Q: What surface does this 76-residue minibinder cover on the ATP synthase epsilon chain from Planctomycetota?

Target: MGPPRADRLGVPAERSRRAPVSTFRCAIVTPTEQVLDEDVTEVEFPQWDGQRGLLKSAAPFVGRLGVGLLRIRTSSNGDKEFLLNGGFAELHDDKLVLLADEIMARDALDAVEAKKRLDAAIEALTQAGIHDLEARDRLDRERQVATAAVALSSNG

Starting binder: SSERRERVIRRTGALDNLLDEILEEALEKYSYEKAYKIGYQLIVNKEKLEVDPPVDPDAEVEVEVDEDGEVEVEVV

Backbone model:
Amino acid sequence: MGPPRADRLGVPAERSRRAPVSTFRCAIVTPTEQVLDEDVTEVEFPQWDGQRGLLKSAAPFVGRLGVGLLRIRTSSNGDKEFLLNGGFAELHDDKLVLLADEIMARDALDAVEAKKRLDAAIEALTQAGIHDLEARDRLDRERQVATAAVALSSNG
Amino acid sequence: SSERRERVIRRTGALDNLLDEILEEALEKYSYEKAYKIGYQLIVNKEKLEVDPPVDPDAEVEVEVDEDGEVEVEVV
């Protein structure tokens, strides 16, 4: 017999004890830094056609990143939120790599700078020639990211 | 080619497997700027191979990376 059954001392209160949530590896890289390389339980990121969520065992894919909120639930370091503008995502063998063109922590966004960025983007679109579709697409992406920065800086 | 380049990474296999392996190696060996450049080119090449003309996703490719981080992908 092991130690006496200590139903008052050796057994914690019955609460839902669950196995740890399954994790997968997530790395975020920009041209200047590695922003994150951690075990995570969930990642939500923007694609060209909407927001996508990933958990462990998601099917492999490669896809372009869109503009908007990147939310990462880490296994041990809490939730992290970023403004993401563009790049690529690659998921293979339960390792997610985000190659981000531009990324900024949500709590580092400044409402004044975001508005200035939006005003500049609108002005650039006003000046762009109608025939230069590539420039207009790039400038519209900049307007979208500035719009997202304004929204996310308001903490709404 | 008659051009001489130092090739610092050369691998052959299915592109999806190579993408993960080469990116992981680049992140370990190089500055973030160079690793990002390599990774971006790998993904762009994957997209090109999928759409015009489409290549069998199981096709074997050779990937070479030179000392400047320029990537070449060729279907074997």

A: Two binder helices lie across target strands and adjoining loops. The target's V62, F88 and L99 form a hydrophobic patch, bordered by P31 and the charged R64, E90 and D101. Every structure and binding effect here is inferred by computation, not observed.

Q: The first candidate is E47Y, in the binder's second helix, where the glutamate forms a salt bridge with target R64. Is it predicted to sacrifice binding strength?

A: Yes, predicted strength falls, and no reliable placement emerges. Tyrosine cannot offer arginine a negative charge, which probably matters here.

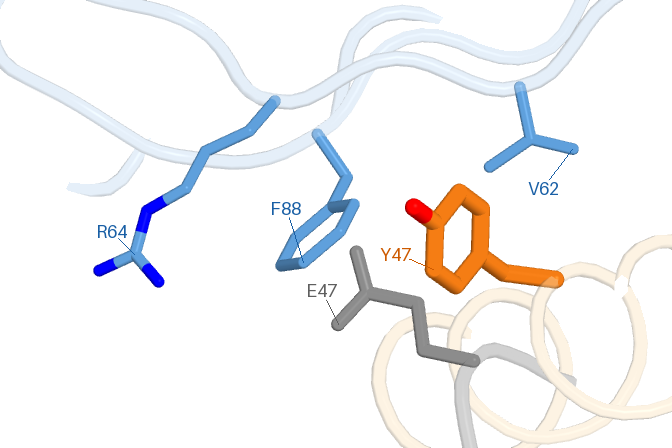
E47Y beside target V62, R64 and F88, with the old side chain gray, the new one orange and target residues blue. Here and below, any dashes link polar atoms that lie close in one sampled model; the description keeps to bonds found in a majority of the models.

Q: In the first helix, L23 rests against target V97 and L99. After L23N, is the binder expected to attach better?

A: No, less well, and its position is uncertain. A polar amide is probably a poor partner for those hydrophobic side chains.

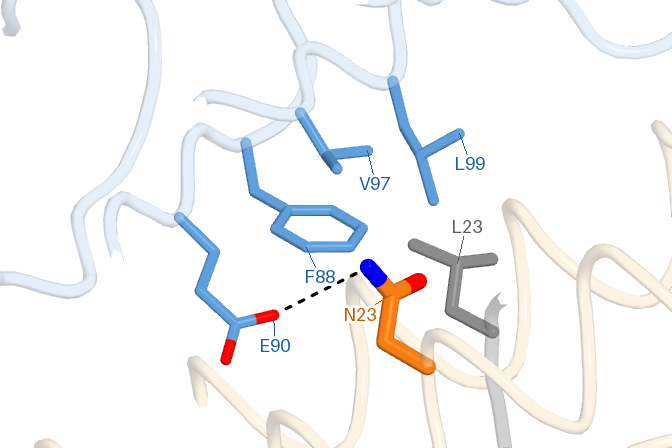
L23N with target F88, E90, V97 and L99.

Q: Binder Y32, in the second helix, touches target T32, E33 and Q34. What does Y32R do to predicted affinity?

A: It lowers it, leaving no dependable model of the complex. Arginine might seem to suit the target's E33, but a long, flexible side chain may fit this edge poorly.

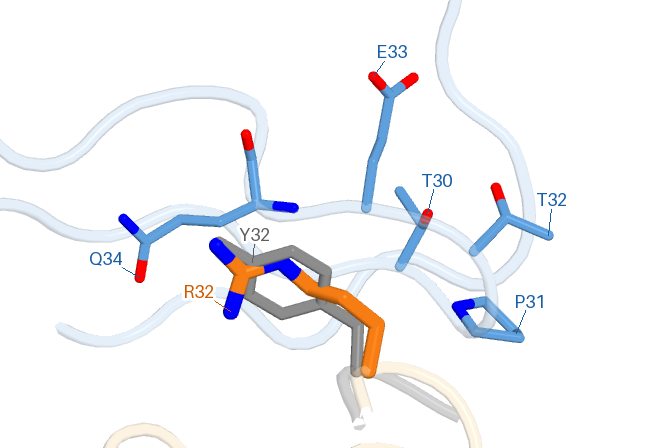
Y32R, laid onto the earlier design's pose, with target T30 through Q34.

Q: Y32K puts lysine in place of that same ring. Does it cost predicted strength?

A: Yes, and the docking is again unresolved. Positive charge near the target's E33 apparently does not suffice.

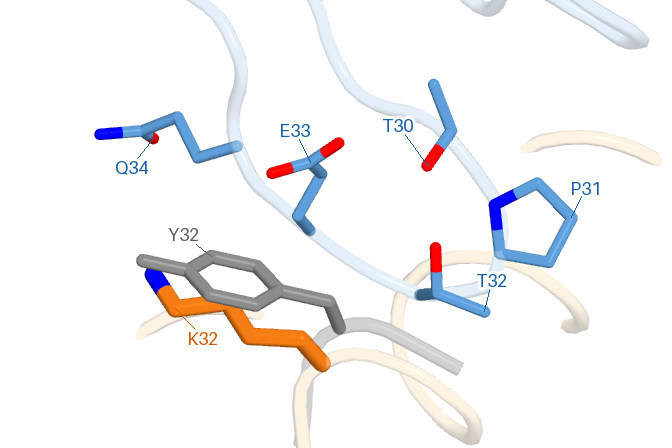
Y32K, laid onto the earlier design's pose, with target T30 through Q34.

Q: Y32K+Y36L also replaces a second-helix tyrosine that contacts target T30, P31, L99 and A100 and hydrogen-bonds to D101. Does the modelled binder attach better?

A: No, less well, with no trustworthy arrangement. Y32K is unfavorable alone, so this candidate says little about Y36L.

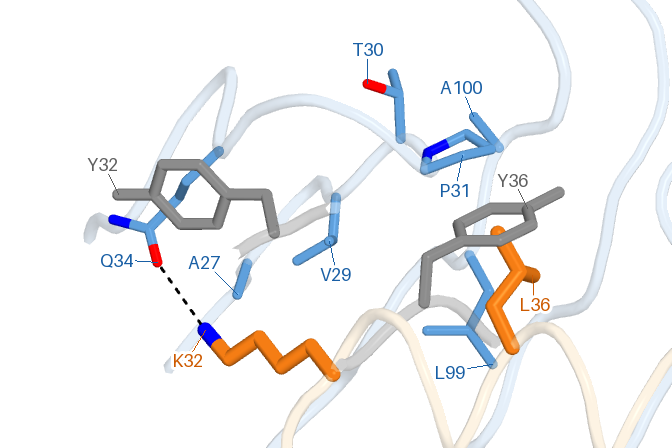
Y32K+Y36L with target residues including V29, P31, Q34 and L99.

Q: The binder's own E33 makes a backbone-to-backbone hydrogen bond with target P31. How does E33N affect computed affinity?

A: It lowers it, and the binder's placement is in doubt. Asparagine is less comfortable in helices than glutamate and might disturb the backbone there.

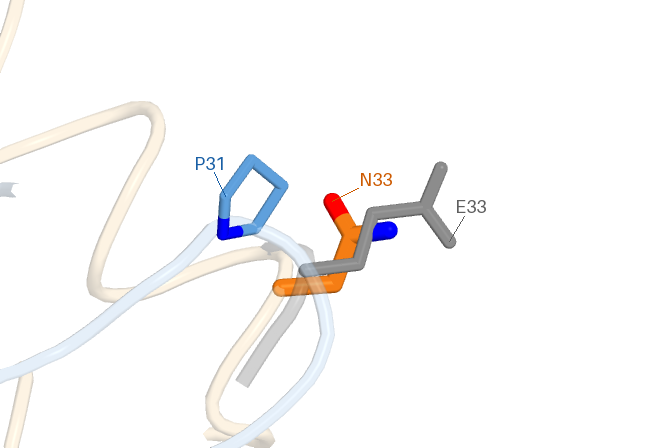
E33N with target P31.

Q: Y32W sets a larger ring where tyrosine meets target T32, E33 and Q34. Is strength expected to suffer?

A: Yes, the prediction is weaker and the binding geometry unclear. Aromatic character is not enough, and the extra bulk may be hard to accommodate.

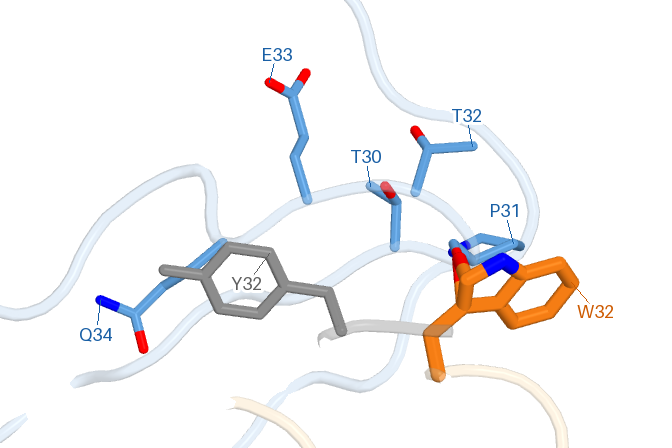
Y32W with target T30 through Q34.

Q: Y36L alone replaces the tyrosine lying between target P31, L99 and D101. Is attachment predicted to improve?

A: No, it worsens, without a credible placement. Leucine lacks both the broad ring and the hydroxyl, so it probably loses surface contact and hydrogen bonding together.

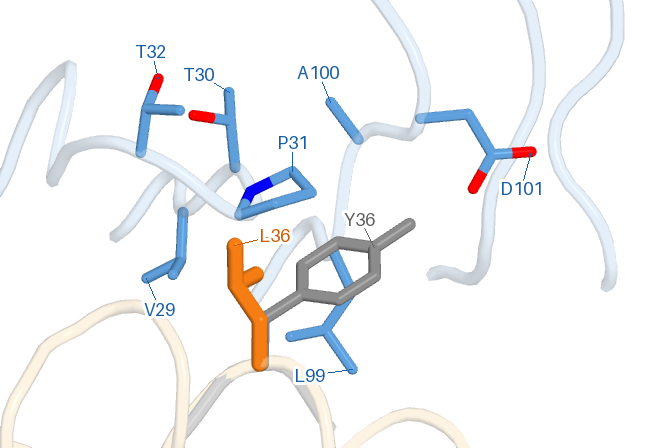
Y36L, laid onto the earlier design's pose, with target residues including P31, L99, A100 and D101.

Q: What does E33F, at the binder's backbone link to target P31, do to expected affinity?

A: It lowers it, and the complex is poorly defined. Phenylalanine could make the same backbone bond, so the contacts do not explain this.

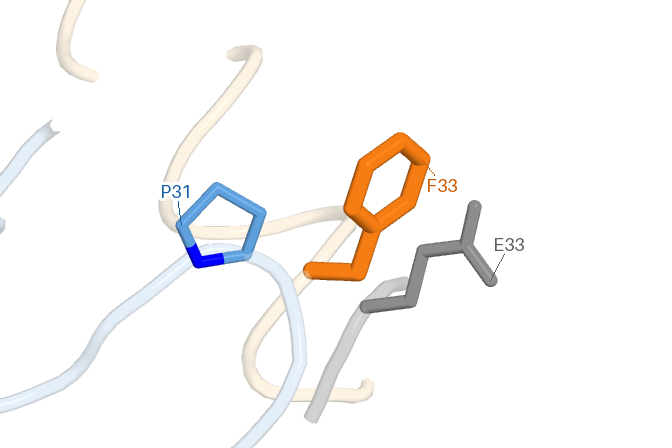
E33F with target P31.

Q: L27, in the first helix, leans on target V29. Does L27V give up predicted strength?

A: Yes, and no convincing fit appears. Valine is shorter and less suited to a helix, so it may fail to reach the target.

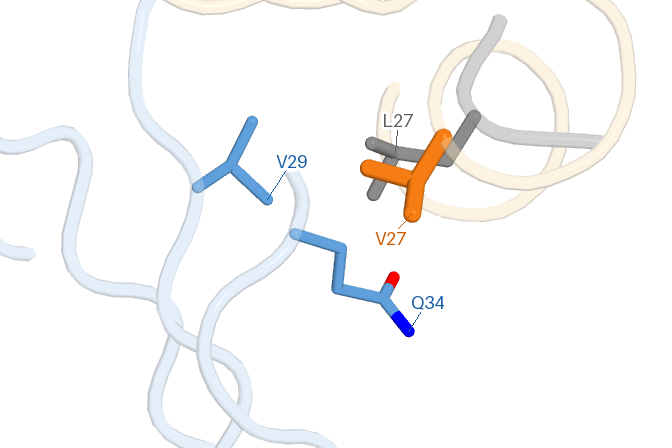
L27V with target V29 and Q34.

Q: D20, also in the first helix, sits near the similarly negative target E90. With D20A, does the modelled binder attach better?

A: Yes, far better, making this the running best. A20 nestles against target E90 and H92, and the binder shifts. Its D16, E21 and L23 gain contact with target F61, H92 and F88, respectively. Binder E24 loses its salt bridge to K95, L27 leaves V29, and Y32 leaves T32. Removing the repulsion probably lets the helix settle against the strands.

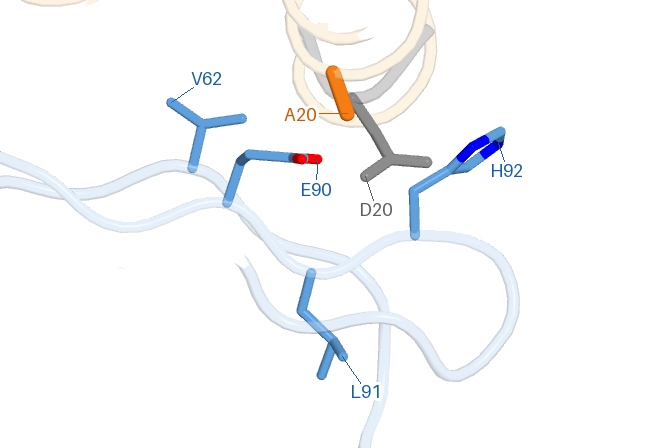
D20A, with the old binder laid onto the new pose, beside target V62, E90, L91 and H92.

Q: On that running best, L23 touches target F88 and E90. What does L23I do to predicted affinity?

A: It raises it, and the change is kept alongside D20A. I23 retains those neighbors and adds target V62 and L99, while binder E47 gains close contact with R64. Isoleucine branches nearer the backbone, a shape that seems to fill this hydrophobic patch better.

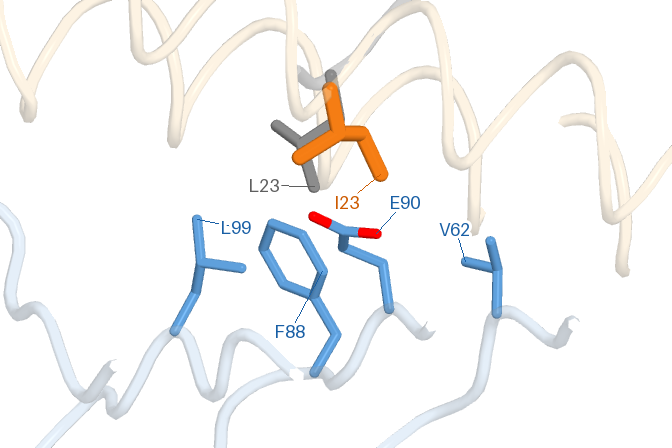
L23I with target V62, F88, E90 and L99.

Q: I43, in the second helix, lies against target V62, G63, R64 and F88. Does I43Q sacrifice computed strength?

A: Yes, a great deal. Q43 keeps the other neighbors but loses V62. Binder Y32 also parts from target P31, and Y40 loses its G87 contact and its hydrogen bond to D101. A polar group on this patch probably unsettles the whole helix.

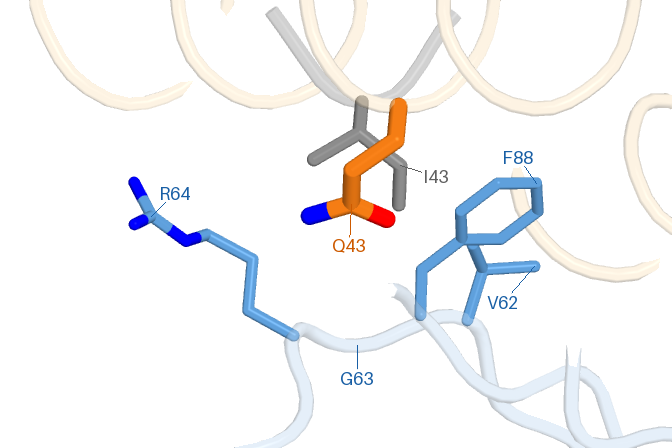
I43Q with target V62, G63, R64 and F88.

Q: E24M+I43V shortens that isoleucine and replaces a first-helix glutamate near the negative target E90. Is the binder expected to attach better?

A: No, far less well. M24 touches target E90 and K95, but V43 reaches only F88. Binder I23 loses V62, and Y40 trades its hold on D101 for a hydrogen bond to R64. Valine may leave the patch underfilled, though neither change is tested alone.

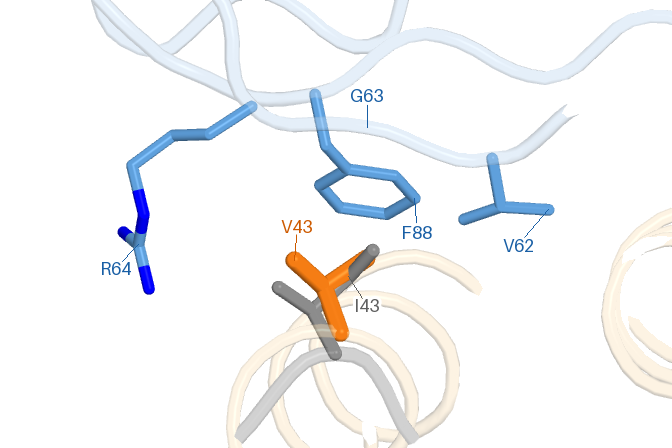
I43V with target V62, G63, R64 and F88.

Q: In the running best, L27 contacts target V97, and Y32 contacts target V29, P31, E33 and Q34. What does L27Q+Y32K do to modelled affinity?

A: It lowers it sharply, and the binder cannot be placed with confidence. Glutamine probably suits V97 poorly, but Y32K is already unfavorable in the starting design, so either could be responsible.

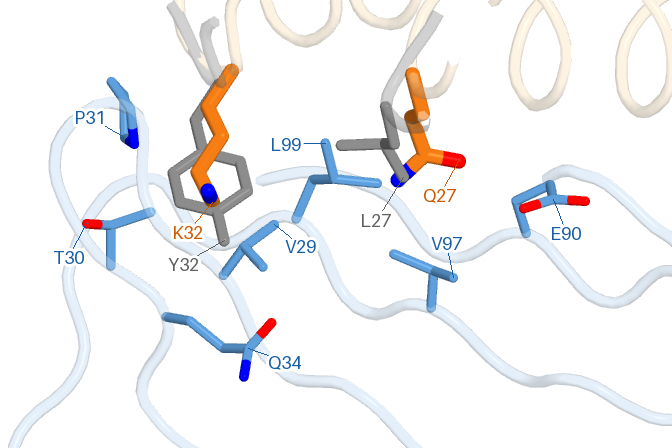
L27Q+Y32K with target residues including V29, P31, Q34 and V97.

Q: Y32N+V44A replaces that tyrosine again, along with a second-helix valine that only grazes target R64. Does it sacrifice predicted strength?

A: No, predicted strength improves, and both changes join the running best. N32 hydrogen-bonds to the backbone of target T30 and touches P31, while A44 still just brushes R64. A short amide may fit this edge where longer replacements do not, and alanine favors helices. Neither change can be credited separately.

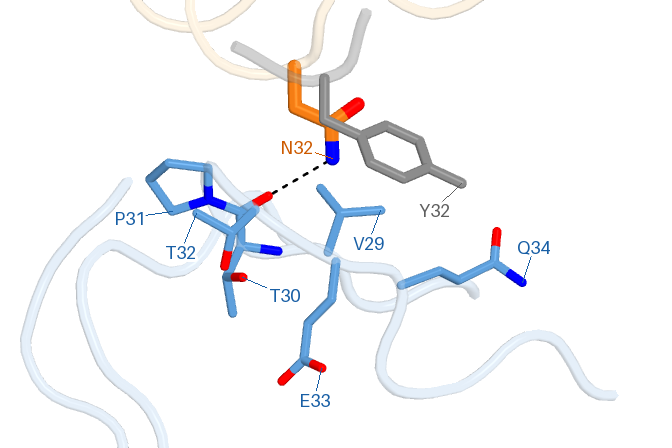
Y32N with target V29 through Q34.

Q: Binder I23 contacts target V62, F88, E90 and L99. Y36 now hydrogen-bonds to the backbone of target V29 and A100 and touches T30, P31, F88, L99 and A100. After I23K+Y36L, is attachment predicted to be better?

A: No, far worse, with no reliable docking. Lysine brings charge into a largely hydrophobic spot, and leucine cannot make tyrosine's side-chain hydrogen bonds. Both plausibly hurt, but their shares are unknown.

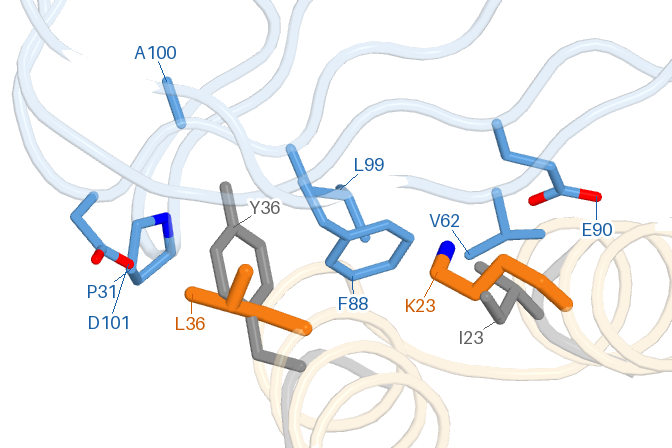
I23K+Y36L with target residues including P31, V62, F88, L99 and A100.

Q: Which design is best overall?

A: The one carrying D20A+L23I+Y32N+V44A. It is predicted to bind far better than the start, with a confidently modelled interface.

Final binder: SSERRERVIRRTGALDNLLAEIIEEALEKYSNEKAYKIGYQLIANKEKLEVDPPVDPDAEVEVEVDEDGEVEVEVV

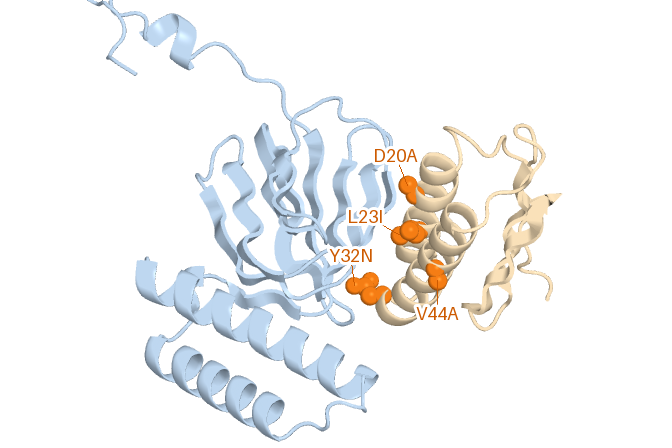
The whole final complex, with the target pale blue, the binder pale orange and side chains that differ from the start as orange spheres.

Q: What does this target want from a binder?

A: The predictions favor hydrophobic side chains over the target's V62, F88 and L99, with isoleucine at binder positions 23 and 43 and leucine at 27. Polar replacements there, or shortening to valine, fare poorly, although several are tested only in pairs.

Around that core, they favor tyrosine at binder 36 for hydrogen bonds to the target's backbone, and glutamate at 47 to pair with target R64. Binder Y40, never varied, links to target G87, F88 and D101. Binder 33 does best left as glutamate, for unclear reasons. At 32, asparagine does well in the company of alanine at 44, while arginine, lysine and tryptophan are disfavored.

The largest predicted gain comes from a small, neutral residue at binder 20, facing target E90 and H92, so acid is best avoided there. That is no rule against every nearby acid: binder E24 remains close to target E90 and hydrogen-bonds to H92 in the best design.